Client: The target is a bacterial ChrR-like cupin domain-containing protein: MAKQEYEIRDVDLNGEWRLVEGGYNGTMEKILSYDPETGNYTRLLKFPPRTEMPEVLTHDFCEEIYVVDGYLTDTKKNLTMAKGYYGSRLPGMEHGPYSIPLGCMTMEFRYQDPNKPISKDCSLLKNKLGAPR

The starting design is a 75-residue minibinder: GLEEVREMAQAFIDHLRFVLKKHAQGIGYGPKEQFKTLRGMYRAFEELMQRYVDAGEITEEHKQEFLAEVKAVLQ

Modelled complex:
Amino acid sequence: MAKQEYEIRDVDLNGEWRLVEGGYNGTMEKILSYDPETGNYTRLLKFPPRTEMPEVLTHDFCEEIYVVDGYLTDTKKNLTMAKGYYGSRLPGMEHGPYSIPLGCMTMEFRYQDPNKPISKDCSLLKNKLGAPR
Amino acid sequence: GLEEVREMAQAFIDHLRFVLKKHAQGIGYGPKEQFKTLRGMYRAFEELMQRYVDAGEITEEHKQEFLAEVKAVLQ
């Protein structure tokens, strides 16, 4: 199944920011597109200034990230991703901890790895995204 | 306000020292990429300080003082 069509337009004027449940320090998200059958989405993620994410993270889905504004630093690997940086994560890839002293905005693309079982986090993702039932 | 901006600037400086220390230990990007990332971090700080000036949260003089502190760390 596919995400719905999204006309090319200014994302600041379209969609709504909402709090990421369980997010760090008031992190907000704006879902730009969503496929409820797979849980795949494209979102903007906005981290406030002085955000610290102390855990090394993994997840069981694929994720691509583009840094729109500001920067974030993976403090374990000492990798700073500033505006214009791109990354792609497969399931199980360790990332973080993160330090985001000035705040940061990323565009993120989550999708199910076609060669892996469907993510066990579908229900959590649906709850946090306010997915329709 | 100025106190919140001062706290953020200090957090940024502490973080910048951490990044530089790790790079000196050979952890992180190679030298060319590391230089680019430091420029990106500085630009992000400068742009944020400018937003605070534009919003009336700090003065241009405050911004220049914070930028000078950051430049001293990069030396």

Where do they meet?

Consultant: Binder helices 1 and 2 and their connecting loop cover a patch of target strands and loops. The target offers nonpolar surface at Pro49, Tyr71, Pro101 and Leu102, hydrogen-bonding groups at Thr73, Asn78, Thr80 and Tyr85, and charges at Arg50 and Asp69. Every structure and outcome here is a computed prediction, not a laboratory measurement.

Client: What does Glu7Asp + Leu48Val do to the binder?

Consultant: It ranks higher than the start and becomes the running best. Both side chains shorten: position 7 in helix 1 loses its salt bridge to target Arg50, and position 48 in helix 2 now only grazes target Leu102. These losses don't explain the gain.

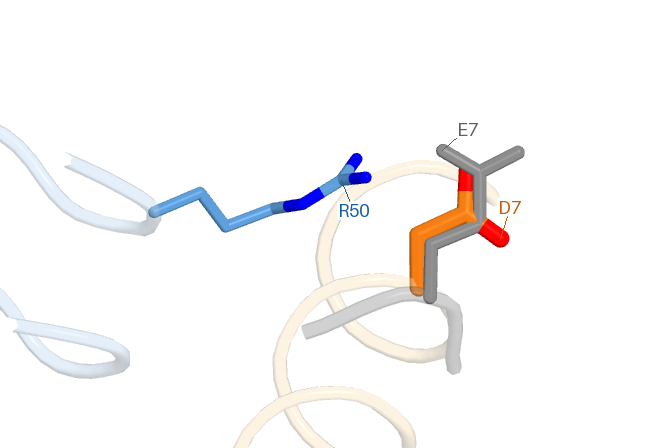
Glu7Asp beside target Arg50, with the old side chain gray, the new one orange and target residues blue. The close-ups each come from a single predicted structure, whose polar contacts are dashed; the text counts only contacts that most of the models share.

Client: And adding Met8Ile + Val48Leu + Val70Ala?

Consultant: Predicted affinity is higher, and all three carry forward. In helix 1, Ile8 keeps methionine's contacts with target Pro49 and Arg50 but leaves target Leu102, which the restored Leu48 covers. Binder Asp7 also gains a salt bridge to target Arg50. Position 70, in helix 3, has no consistent contact either way. Better packing may help, but no single mutation can take the credit.

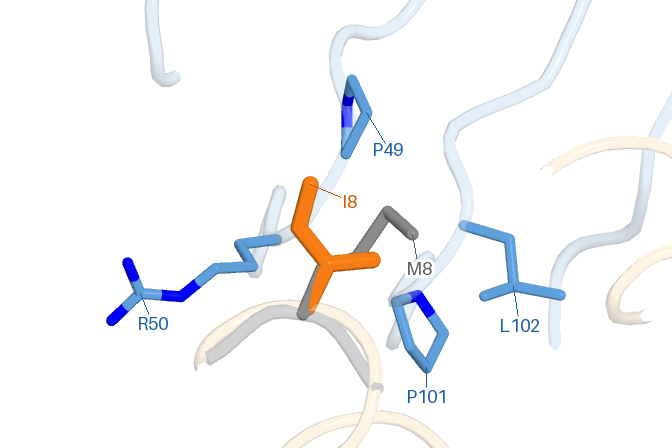
Met8Ile among target Pro49, Arg50, Pro101 and Leu102.

Client: What about Ala11Leu, in helix 1?

Consultant: The ranking hardly moves, so Ala11 stays. Leucine rests against target Arg50 and Pro101, which alanine scarcely reaches, but binder Asp7 loses its packing against that arginine. The changes may offset each other.

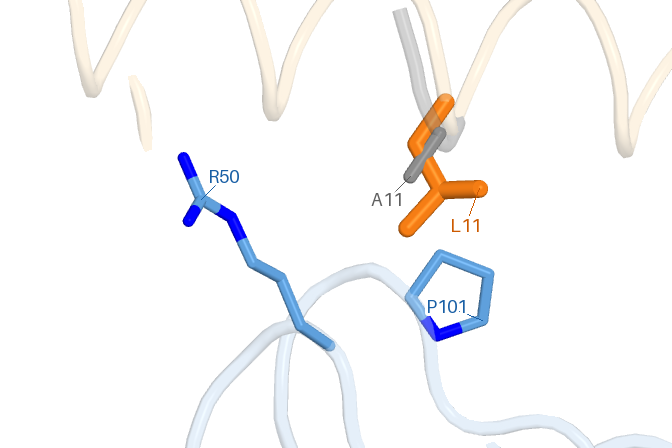
Ala11Leu beside target Arg50 and Pro101.

Client: How does Ala11Tyr + His15Leu fare?

Consultant: This variant ranks lower. Tyr11 adds packing, plus hydrogen bonds to target Ser99 and the target Thr51 backbone. One helical turn along, however, Leu15 cannot make histidine's hydrogen bonds to target Tyr71 and Thr73, and binder Phe12 also leaves that tyrosine. Losing hold of that ring is a plausible cost.

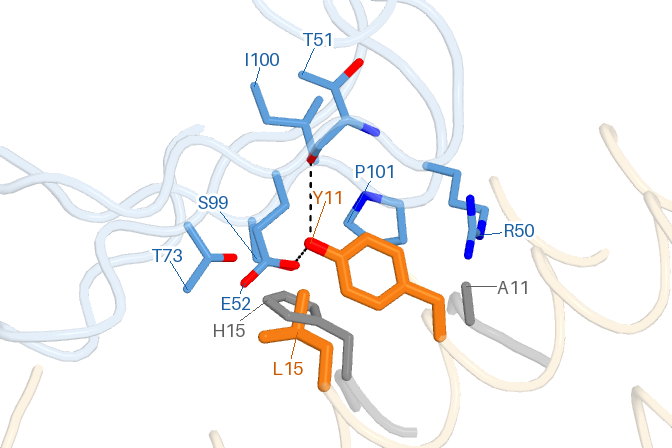
Ala11Tyr + His15Leu near target Arg50, Thr51, Thr73, Ser99 and Pro101.

Client: And His23Met?

Consultant: Predicted affinity is about the same, and the mutation isn't kept. Histidine, late in helix 1, hydrogen-bonds to target Asn78, while methionine only brushes it, so that bond seems dispensable.

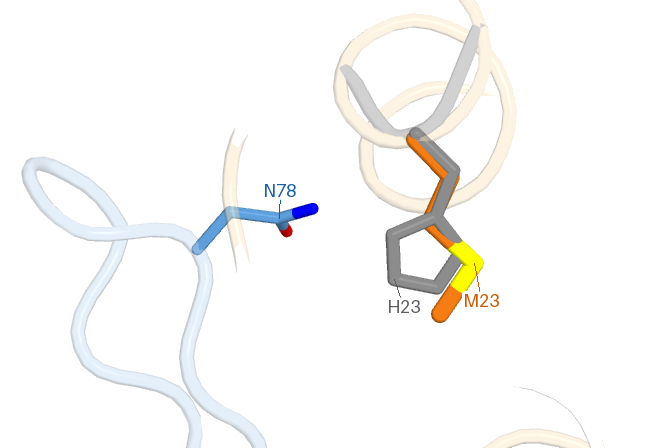
His23Met beside target Asn78.

Client: What happens with His15Arg?

Consultant: It is predicted to destabilize the complex. Arginine gains a salt bridge to target Glu52 and a hydrogen bond to target Ser99, but gives up the bonds to target Tyr71 and Thr73. Histidine's compact ring probably fits those two hydroxyls better than a long, flexible side chain does.

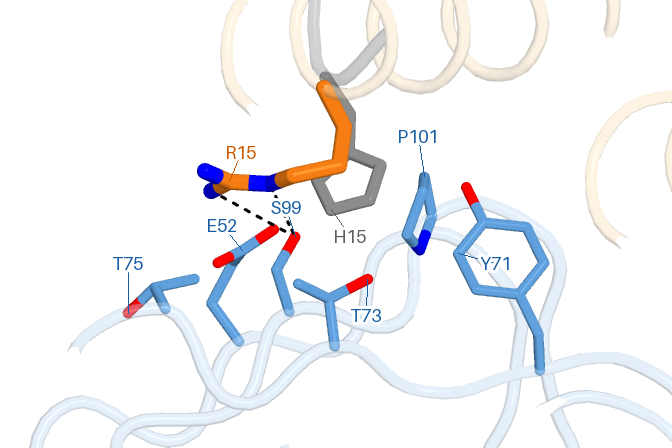
His15Arg among target Glu52, Tyr71, Thr73 and Ser99.

Client: And Ile8Phe + His15Thr + Phe18Glu?

Consultant: That ranks far lower, with no reliable placement of the binder from which to read new contacts. It alters three helix 1 contacts at once: Ile8 with target Pro49 and Arg50, His15 with target Tyr71 and Thr73, and Phe18 with target Thr75. Their effects can't be separated.

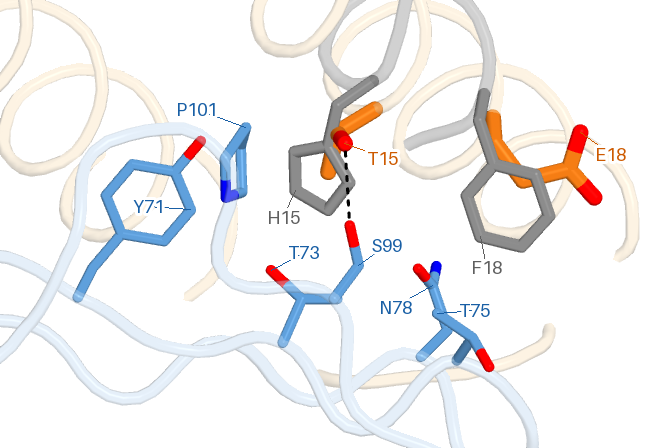
His15Thr + Phe18Glu with target Tyr71, Thr73 and Thr75.

Client: What of Ala11Val + Gly28Glu?

Consultant: Predicted affinity is much lower. Val11 meets target Pro101, while Glu28, in the binder's loop, grazes only Leu79 of the target stretch that glycine skirts. Binder Phe18 loses target Thr75, and binder Val19 loses its backbone hydrogen bond to target Asn78. The loop may need glycine's small size or flexibility, though this pair doesn't isolate that.

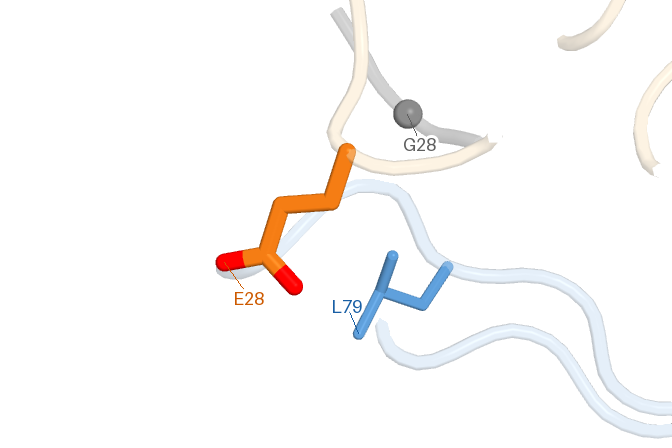
Gly28Glu near target Leu79, with the old binder laid onto the new pose.

Client: Does Asp7Lys matter?

Consultant: It ranks about level, so Asp7 remains. A salt bridge to target Arg50 gives way to two neighboring positive charges, but binder Glu4 now pairs with that arginine, which may compensate.

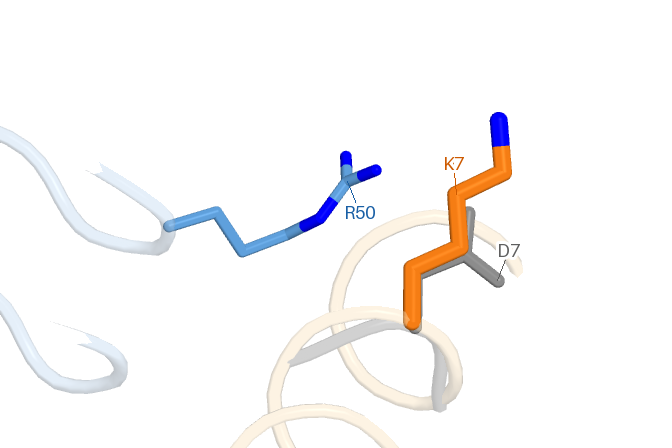
Asp7Lys beside target Arg50.

Client: And Tyr29Asn, in the loop?

Consultant: Predicted stability is essentially unchanged, and Tyr29 stays. Asparagine loses the packing against target Thr80 but keeps the hydrogen bond to its backbone and the contact with target Leu79. A new backbone bond to target Asn78 appears as binder Val19 loses its own. The aromatic ring looks optional.

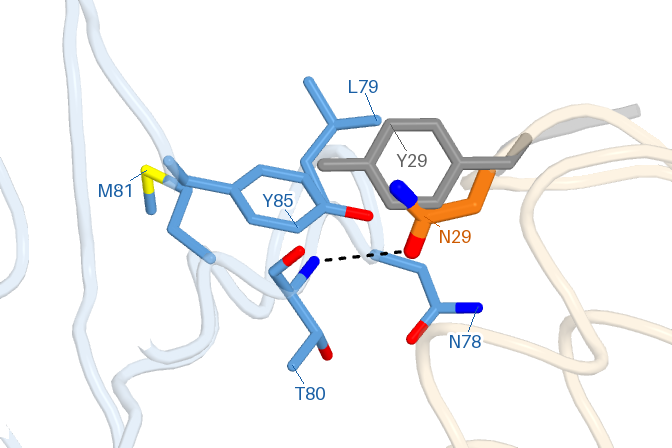
Tyr29Asn alongside target Asn78, Leu79 and Thr80.

Client: What does Gly40Asp do?

Consultant: It is predicted to stabilize the complex and joins the running best. Glycine at this helix 2 position makes no lasting contact, whereas aspartate lies against target Tyr85 and hydrogen-bonds to it. Binder Thr37 also replaces binder Glu33 as a hydrogen-bond partner of that tyrosine. A carboxylate is a good acceptor for a tyrosine hydroxyl, which likely explains the gain.

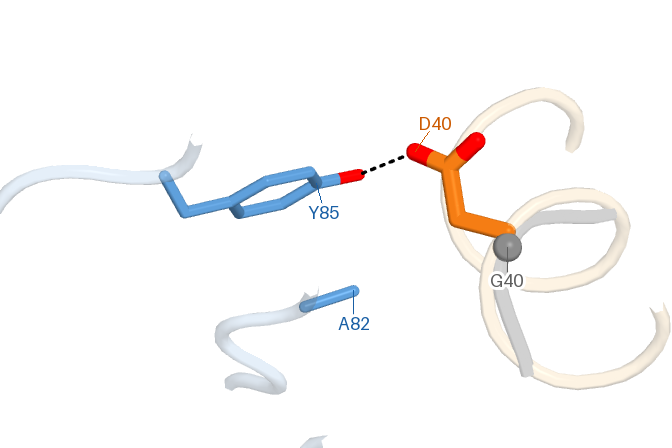
Gly40Asp beside target Ala82 and Tyr85.

Client: How about His23Tyr + Met41Ala?

Consultant: The variant roughly ties with the running best and isn't kept. Position 23 only skims target Asn78 with either residue. In helix 2, Ala41 retains contact with target Tyr71 but not target Thr80, suggesting that methionine's full length isn't essential.

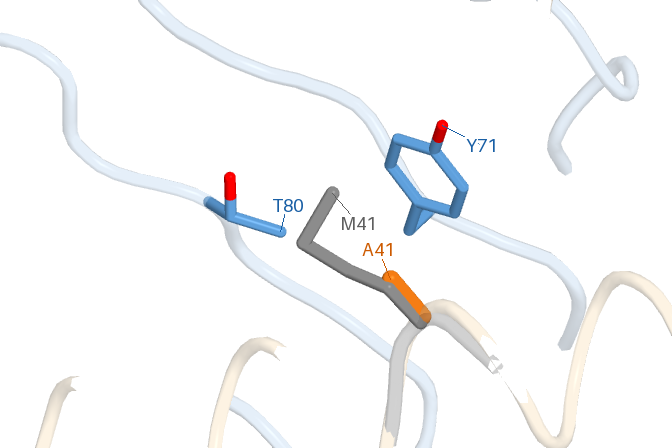
Met41Ala beside target Tyr71 and Thr80.

Client: And Ile8Gln + Glu47Trp?

Consultant: Together they lower predicted affinity. Gln8 still meets target Pro49 and Arg50, but brings a polar amide to a nonpolar contact. In helix 2, Trp47 removes an unfavorable charge near target Asp69, yet forfeits glutamate's salt bridge to target Lys83. Either mutation could be responsible.

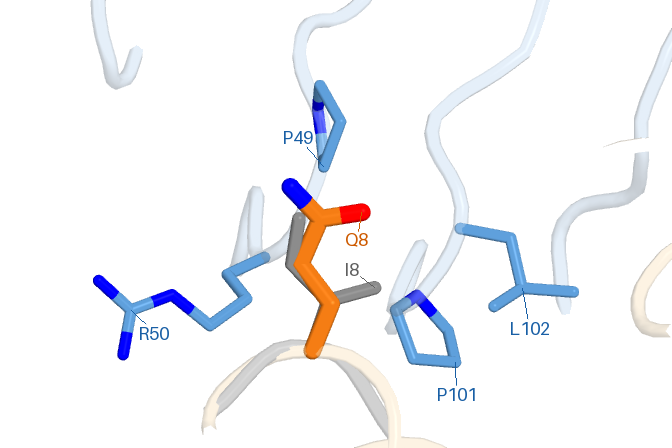
Ile8Gln among target Pro49, Arg50, Pro101 and Leu102.

Client: What comes of His15Tyr + Ile27Gln + Gly28Val?

Consultant: It is predicted to destabilize the complex greatly, and the binder's position is too uncertain to describe contacts. In the running best, His15 hydrogen-bonds to target Tyr71 and Thr73, while Ile27 makes a backbone hydrogen bond to target Asn78. Disturbing both the histidine and the loop fits the earlier drops, but the cause remains unresolved.

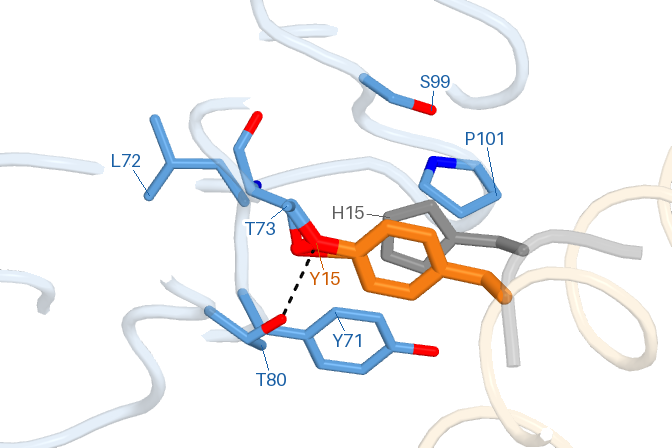
His15Tyr near target Tyr71, Thr73, Ser99 and Pro101.

Client: Where does Gly28Gln + Ala44Phe land?

Consultant: It ranks lower. Gln28, like glycine, hardly touches the target. Phe44, in helix 2, extends alanine's contact with target Gly70 to target Asp69 and Leu102. Meanwhile, binder Asp40 loses its hydrogen bond to target Tyr85, and binder Glu47 its bridge to target Lys83. Added bulk at either mutated position may shift the binder.

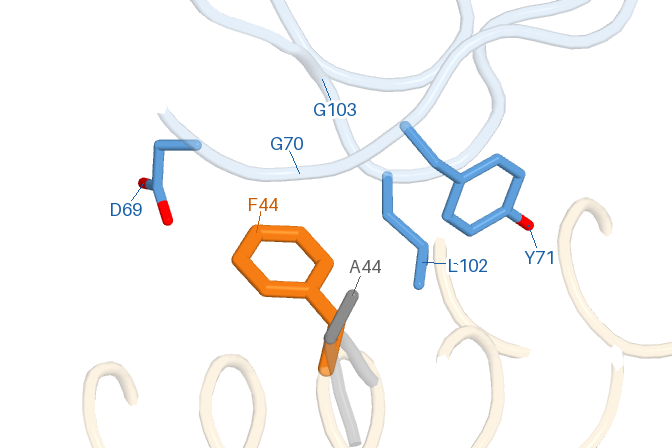
Ala44Phe beside target Asp69, Gly70 and Leu102.

Client: And Glu47Ala + Leu48Phe + Arg51Met?

Consultant: Predicted affinity is lower. Phe48 reaches target Pro49 as well as Leu102, but helix 2 loses the salt bridges from Glu47 to target Lys83 and from Arg51 to target Asp69. The extra packing probably cannot replace those charge pairs.

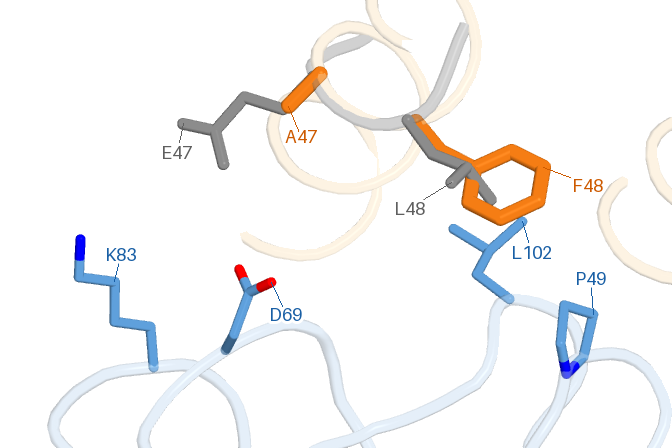
Glu47Ala + Leu48Phe with target Pro49, Asp69, Lys83 and Leu102.

Client: How does Ala11Val + Met41Tyr + Leu48Met compare?

Consultant: It ranks below the running best. Val11 rests on target Arg50 and Pro101, Tyr41 adds target Leu102 to methionine's contacts, and Met48 stays on that leucine. However, target Tyr71 loses its packing with binder Phe12 and its hydrogen bond to binder His15. The larger side chains may crowd this area.

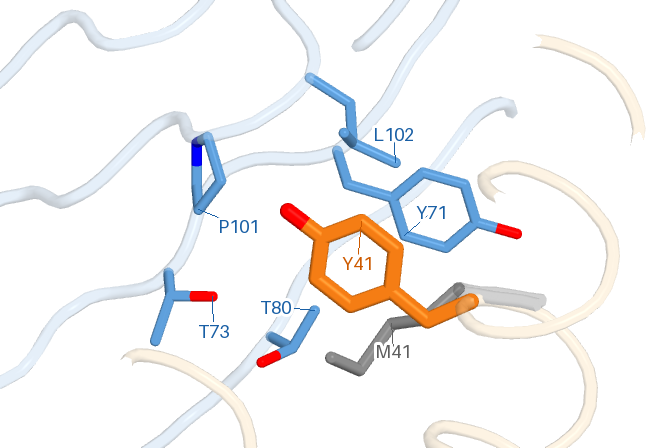
Met41Tyr among target Tyr71, Thr80 and Leu102.

Client: Which design comes out on top?

Consultant: The one carrying Glu7Asp + Met8Ile + Gly40Asp + Val70Ala ranks far above the start, with a confidently predicted interface. Its sequence is: GLEEVRDIAQAFIDHLRFVLKKHAQGIGYGPKEQFKTLRDMYRAFEELMQRYVDAGEITEEHKQEFLAEAKAVLQ

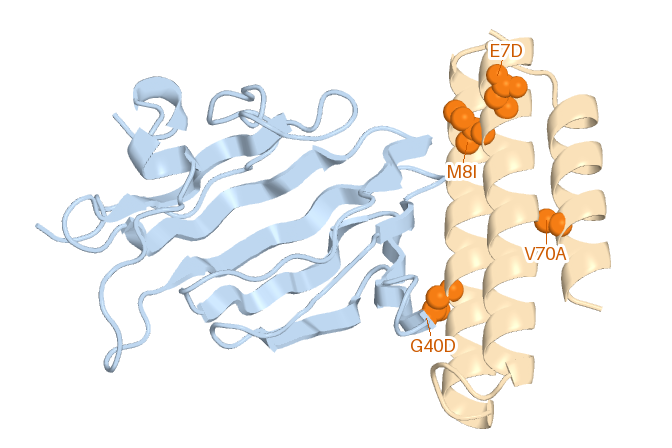
The whole complex, with the target pale blue, the binder pale orange and side chains that differ from the start as orange spheres.

Client: So what does this target want from a binder?

Consultant: The predictions favor binder His15 bridging target Tyr71 and Thr73, and binder Asp40 meeting target Tyr85. Around them, they favor nonpolar packing from binder Ile8, Phe12 and Leu48 across target Pro49, Tyr71 and Leu102. Binder Glu47 and Arg51 appear worth keeping for their salt bridges, and Gly28 and Ala44 for their small size, though that evidence comes from combined mutations.

Binder positions 7, 23 and 29 tolerate the substitutions tried. Avoid replacing His15, since every variant that does so ranks lower, and be wary of bulk that adds contacts at the expense of the hydrogen bonds to target Tyr71 or Tyr85.